Sequence variants of a minibinder against a bacterial cupin

The target is a bacterial cupin type-2 domain-containing protein.

Target sequence: MSGGARARGRRATIAGALERLSGQGGERFAKVLGHGSAEVEVYAPRGHDPQEPHTRDELYFVVSGSGRFVNGPDRHPFGPGDALFAPAGVEHRFEDFTDDLVVWVVFCGPEGGGDPKKDA

Starting binder sequence: QNFGIDFIARQIKLLLKGKLKVPGEDKNGKPAGVTEDPKIFSKESLKALKELAEALEGGEFINLLQ

Here is the predicted structure of the unmutated complex.
């Protein structure tokens, strides 16, 4: 009869992820799912983005909001639907962003990153 | 404009094919979309991303929501 295939509709949703943020003091992120060495979080910073460099590579996928994204020496605008990459160990943050900013964050790869991307 | 979890899978597949556009600048220094080179990611990250995208499309996932 119907089985786990139909139950696969129990996927992470934007609304469900935002509910996980409700009631959390101070922190504006929550784990949504994991698979293998990848982890997906929802992140909804407000006012100031206090994050520090992380030990794994990160991809951001913008759900809502706009502003500027700082990524090492670069600073550029972003908006809904954009993908943003932050290499492991690189300083990055959202700046001048709207109060509806919500992103998916995908952490992937080993702590400390994989290969350095710079070729000096 | 539904940028839910399924959107992530589609975007990762574009990245792996070398077709994902990300914010950047055009030749005049103005904001523009540029194609992201998948080789800026480590081999380990690309493998993890591929496995995640396949799981999301196949309906495999860990659902932590009520």
């Amino acid at each position: 009869m119907s089985g786990g295939a139909r139950a696969r509709g129990r996927r992470a949703t934007i609304a469900g992820a935002l509910e996980r943020l409700s009631g959390q003091g101070g922190e504006r992120f929550a784990k949504v799912l994991g698979h293998g060495s990848a982890e997906v979080e929802v992140y909804a910073p407000r006012g100031h983005d206090p994050q520090e460099p992380h030990t794994r590579d990160e991809l951001y996928f913008v759900v809502s909001g706009s502003g500027r994204f700082v990524n090492g020496p670069d600073r550029h605008p972003f908006g809904p639907g954009d993908a943003l990459f932050a290499p492991a160990g690189v300083e990055h943050r959202f700046e001048d962003f709207t109060d509806d900013l919500v992103v998916w964050v995908v952490f992937c790869g080993p702590e400390g990153g994989g290969d350095p991307k710079k070729d000096a | 404009q539904n940028f839910g979890i399924d959107f992530i899978a589609r975007q990762i597949k574009l990245l792996l094919k070398g077709k994902l556009k990300v914010p950047g600048e055009d030749k005049n220094g103005k904001p523009a979309g540029v194609t992201e080179d998948p080789k800026i990611f480590s081999k380990e990250s690309l493998k993890a991303l591929k496995e995640l995208a396949e799981a999301l499309e196949g309906g495999e996932f860990i659902n932590l929501l009520q």

All structures and effects on binding are a prediction model's estimates, presumably reasonable but not measured.

The first variant, L64Y, replaces a binder loop leucine that has no stable contact with the target. The predicted effect is favorable for binding. Tyr64 lies against target Lys31, Val32 and Leu33, and its backbone hydrogen-bonds to Arg20 and the Val32 backbone. Nearby, binder Ile62 pairs its backbone with target Gly34, and binder Phe61 reaches target Leu33, although binder Asn63 loses contacts. The ring probably helps seat the binder's tail along this target strand. This variant becomes the parent sequence.

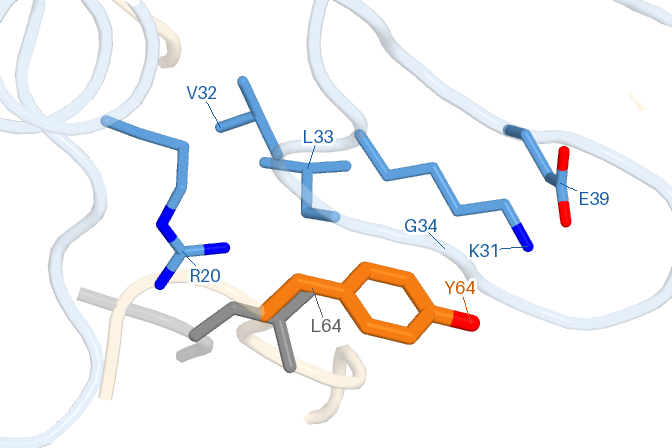
L64Y, with the old side chain in gray, the new in orange, and target residues including Arg20, Lys31, Val32 and Leu33 in blue. Here and below, any dashes link polar atoms that lie close in one sampled model; the description keeps to bonds found in a majority of the models.

S45E changes a serine in binder helix 2 that hydrogen-bonds to target Asp57 and touches Cys108. The modelled grip neither tightens nor loosens appreciably. Glu45 bonds to the backbone of target Gly114 but brings its negative charge close to Asp57, so gain and cost may cancel. The parent sequence stays.

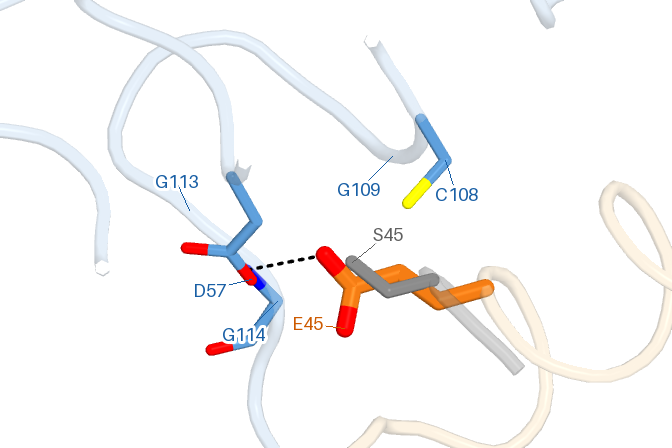
S45E with target Asp57, Cys108, Gly109 and Gly114.

F3Y adds a hydroxyl to a binder loop residue that rests on target Val63, Pro80 and Gly81 and bonds through its backbone to Trp104. The computed verdict is neutral. Tyr3 keeps the same contacts, suggesting that either ring serves, and the parent sequence is unchanged.

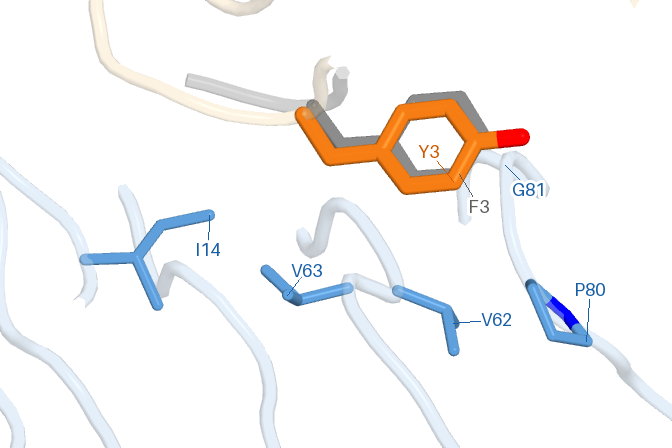
F3Y with target Val63, Pro80 and Gly81.

F3R+P31I+L65H alters the same Phe3, along with binder strand residue Pro31, which grazes target Asp74, and tail residue Leu65, which nestles among target Ala12, Gly16, Ala17, Arg20 and Val32. Predicted affinity decreases. Arg3 retains its predecessor's contacts and Ile31 reaches target Pro77, but His65 only brushes Arg20. Lost leucine packing is a plausible cause, although the mutations are not separated here.

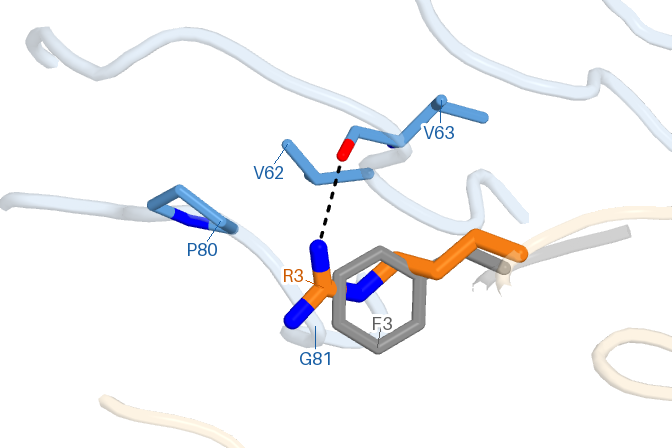
F3R with target Val63, Pro80 and Gly81.

G4S adds a side chain to a binder loop glycine in faint contact with target Ile14 and Trp104. Following this mutation, the binder is expected to bind less tightly. Ser4 skims Trp104, while binder Phe3, Phe7 and Leu52 lose target Pro80, Gly81 and Val40, respectively. The loop may need glycine's small size or backbone freedom.

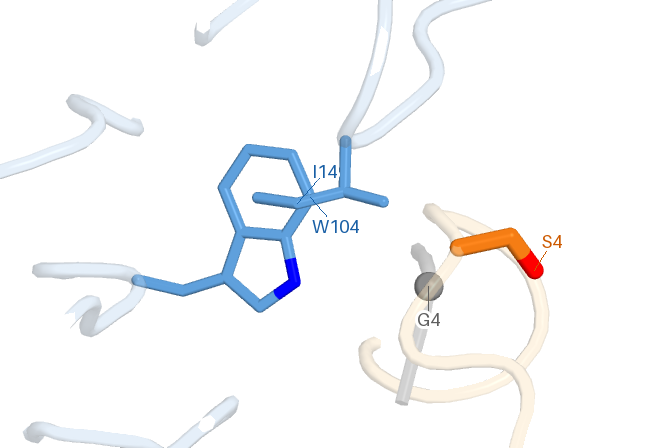
G4S with target Ile14 and Trp104.

F3V+V22F+Y64T removes the binder rings beside target Pro80 and Val32 and enlarges a strand valine that lightly touches target Ala83 and Phe85. After these mutations, computed affinity is lower. Phe22 gains packing around target Leu59 and Phe85, but Val3 loses Pro80 and Gly81, Thr64 keeps only Leu33, and binder Leu65 leaves target Gly16 and Ala17. The losses apparently outweigh the gain.

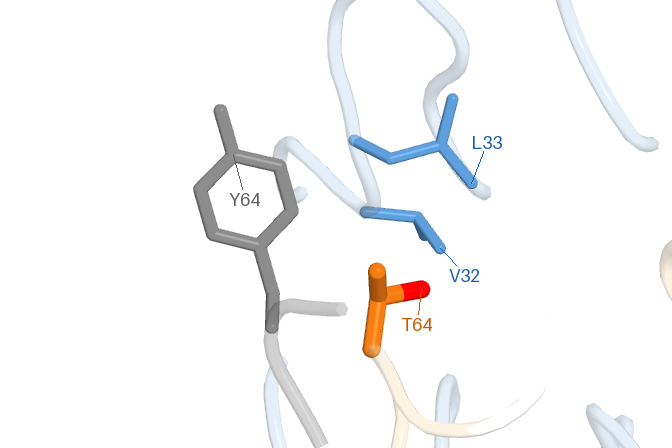
Y64T with target Val32 and Leu33, the old binder overlaid on the new pose.

L65F puts an aromatic ring where the binder's leucine fits against the target helix bearing Gly16, Ala17 and Arg20. The predicted effect is unfavorable. Phe65 retains only a glancing contact with Arg20. Histidine behaved similarly, suggesting that this site suits a branched aliphatic side chain better than a flat ring.

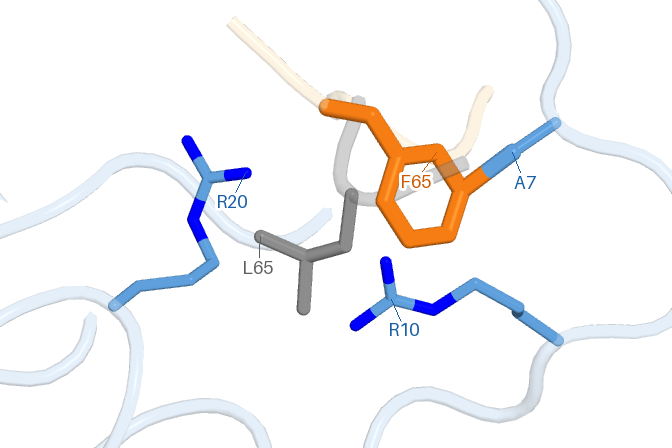
L65F with target Ala7, Arg10 and Arg20, the old binder overlaid on the new pose.

Q66M replaces the binder's terminal glutamine, which hydrogen-bonds to the backbone of target Gly9. The modelled grip stays about the same. Met66 lies against target Arg10, which binder Phe61 releases, in what seems an even exchange. The mutation is not kept.

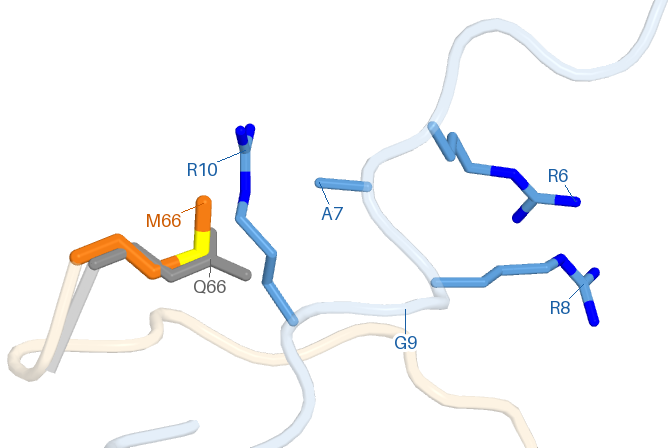
Q66M with target Gly9 and Arg10.

Y64S shortens the binder tyrosine that lies along target Lys31 to Leu33. The computed verdict is unfavorable. Ser64 scarcely reaches the strand, binder Ile62 loses its backbone bond to target Gly34, and binder Leu65 slips off target Gly16 and Ala17. This single mutation supports the idea that the ring holds its neighbors in place.

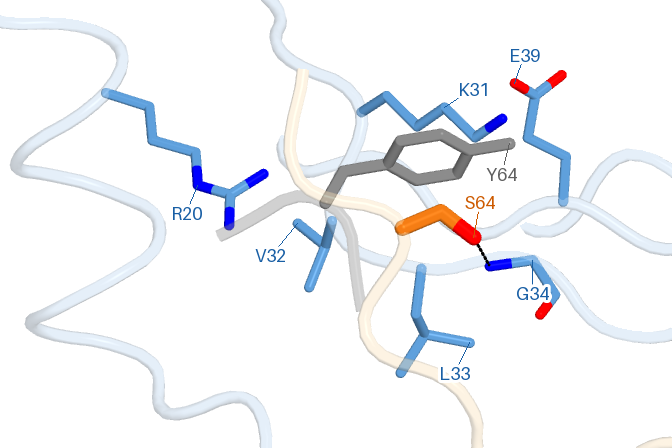
Y64S with target Arg20 and Lys31 to Gly34.

I8S places a small polar residue in binder helix 1, where isoleucine contacts target Phe61 and Trp104. Predicted affinity falls. The binder shifts, Ser8 meets target Arg11 instead, and binder Phe3 loses its packing. Hydrophobic bulk against the two target rings likely anchors the pose.

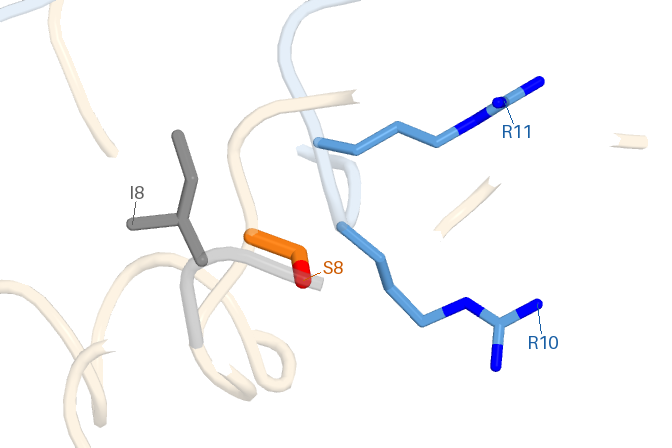
I8S with target Arg10 and Arg11, the old binder overlaid on the new pose.

L49V+E51H+Y64G strips the binder's Tyr64 side chain from the target strand and changes two helix 2 residues: Leu49, against target Leu59 and Cys108, and Glu51, just within reach of target His35. This binder is expected to bind less tightly. Val49 loses Leu59, and His51 remains peripheral. Gly64 keeps the backbone bond to target Val32, but binder Ile62 and Leu65 lose contacts. Both reductions in side-chain size may contribute.

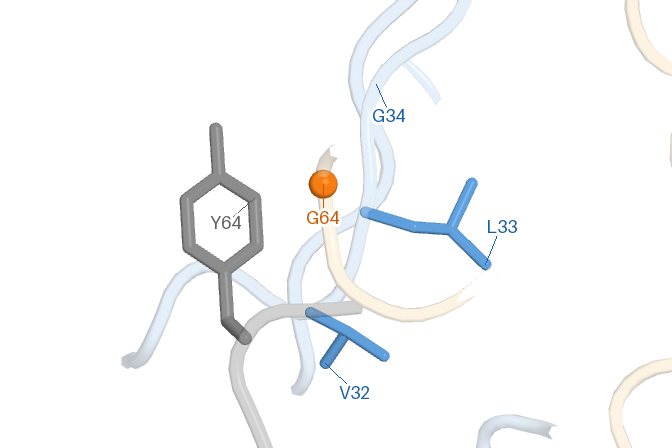
Y64G with target Val32, Leu33 and Gly34, the old binder overlaid on the new pose.

A55F+E60D+Y64L changes binder Ala55, which rests on target His35, and Glu60, which grazes it, and returns the strand-contacting Tyr64 to leucine. After these mutations, computed affinity is lower. The pose shifts, and although Phe55 adds contact with target Arg10, neither Asp60 nor Leu64 engages the target steadily. This fits a need for Tyr64 without excluding a cost from the other mutations.

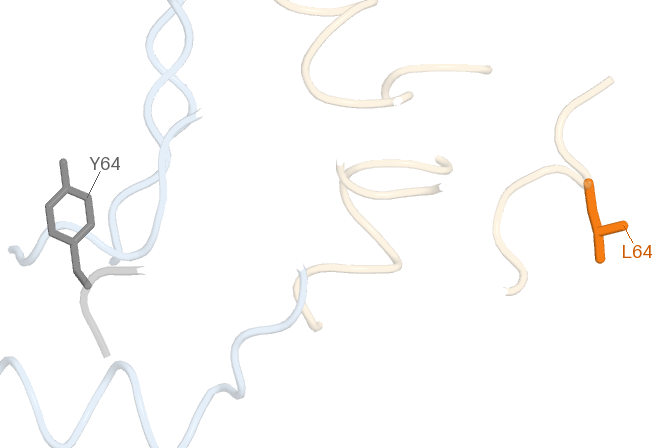
Y64L, the old binder overlaid on the new pose, with no target residue near enough to draw.

F41V shrinks a binder loop residue that contacts target Leu59 and Phe85. The predicted effect is neutral. Val41 keeps Phe85, and binder Ser45 gains a bond to the backbone of target Cys108. The full ring appears dispensable, but the parent sequence still carries L64Y alone.

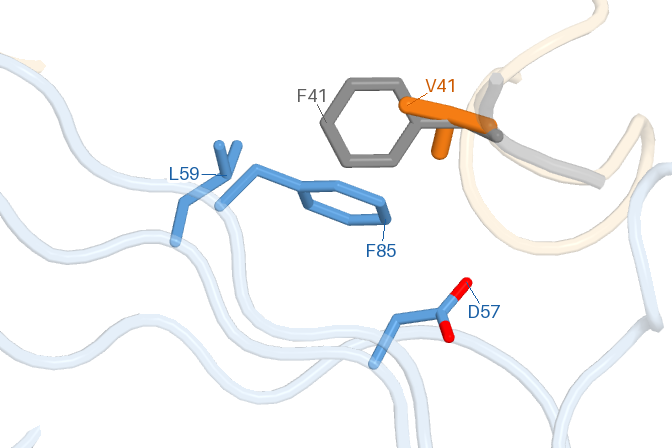
F41V with target Asp57, Leu59 and Phe85.

P31M replaces the binder strand proline that skims target Asp74. The modelled grip is essentially unchanged. Met31 reaches target His76 and Pro77, but this extra packing seems to add little, and the mutation is set aside.

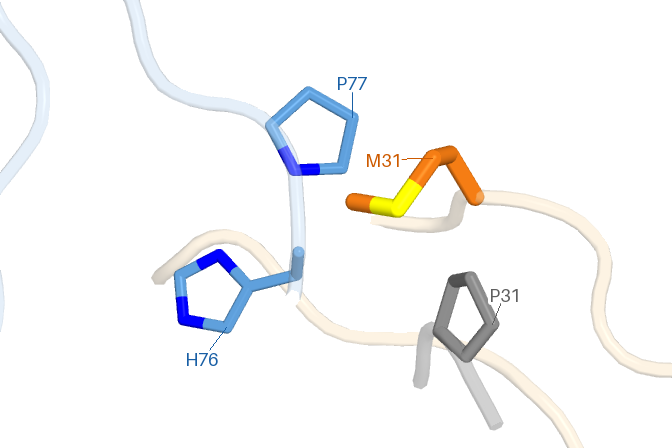
P31M with target His76 and Pro77, the old binder overlaid on the new pose.

L52V shortens a leucine in binder helix 2 that sits on target Ala38 and Val40. The computed verdict is unfavorable. Val52 reaches only Ala38, and binder Leu56 loses target Leu33. Valine's shorter reach and lower helix propensity could both matter.

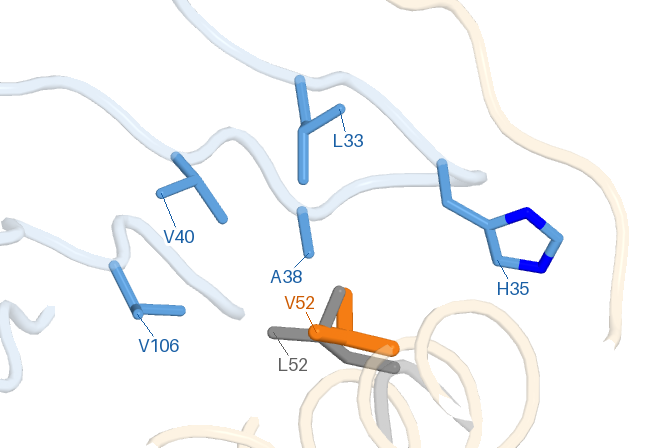
L52V with target Leu33, Ala38 and Val40.

F3Y+S45E+L56I combines the earlier mutations beside target Pro80 and Asp57 with a change to binder Leu56, a helix 2 residue touching target Leu33. Predicted affinity increases. Tyr3 and Ile56 keep their predecessors' contacts, Glu45 lies against target Asp57, Cys108 and Gly109, and binder Leu65 gains a backbone hydrogen bond to target Arg20. The contacts do not clearly explain the gain. F3Y and S45E are each neutral alone and L56I is not tested singly, so either L56I or the combination may be responsible. All three enter the parent sequence.

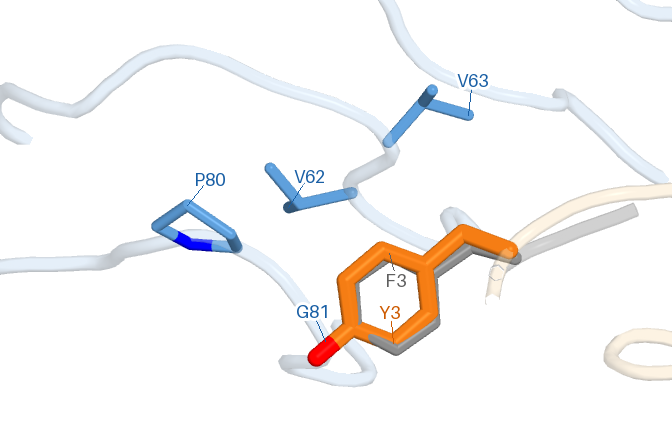
F3Y in the combined variant, with target Val63, Pro80 and Gly81.

G33Y adds a large side chain in binder strand 2, where glycine makes no lasting target contact. Following this mutation, the binder is expected to bind more tightly. Tyr33 lies against target Asp82 and hydrogen-bonds to it, while binder Val22 and Pro23 settle onto target Ala83 and Asp82. Tyrosine probably spans a gap and offers the acidic residue a hydrogen-bond donor. The mutation is kept.

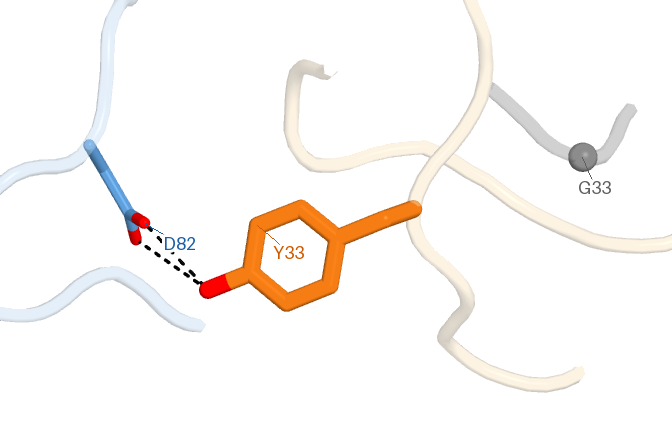
G33Y with target Asp82, the old binder overlaid on the new pose.

The best design overall is F3Y+G33Y+S45E+L56I+L64Y. Its predicted binding is far better than that of the starting sequence, and its interface is modelled with confidence.

Final binder sequence: QNYGIDFIARQIKLLLKGKLKVPGEDKNGKPAYVTEDPKIFSKEELKALKELAEAIEGGEFINYLQ

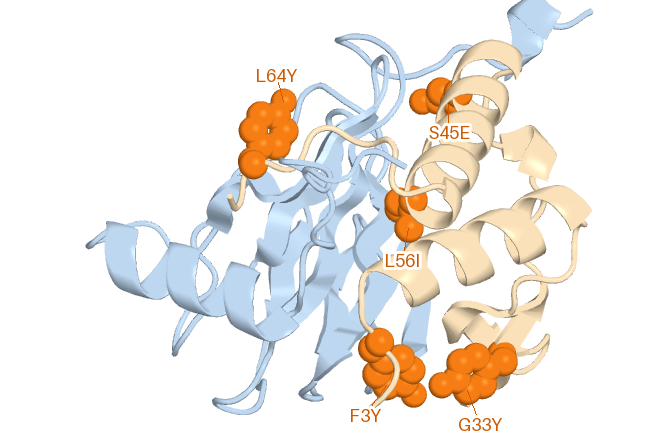
The final complex, with the target in pale blue, the binder in pale orange and the side chains that differ from the start as orange spheres.

Against this target, the predictions favor hydrophobic coverage of the strands, supplemented by hydrogen bonds. In the binder's tail, they favor tyrosine at position 64 along target Lys31 to Leu33, backbone pairing with target Val32 and Gly34, and leucine at 65 against the target helix. The binder helices do best with large aliphatic side chains: Ile8 on target Phe61 and Trp104, and Leu52 on target Ala38 and Val40. Binder position 33 benefits from a tyrosine that reaches target Asp82, position 3 accepts phenylalanine or tyrosine, and position 4 prefers glycine to serine. Binder positions 31, 41, 45 and 66 tolerate the single mutations tried, while Ile56 is supported only in combination. The predictions disfavor smaller side chains at binder positions 8, 52 and 64 and rings at 65, even when new contacts form elsewhere.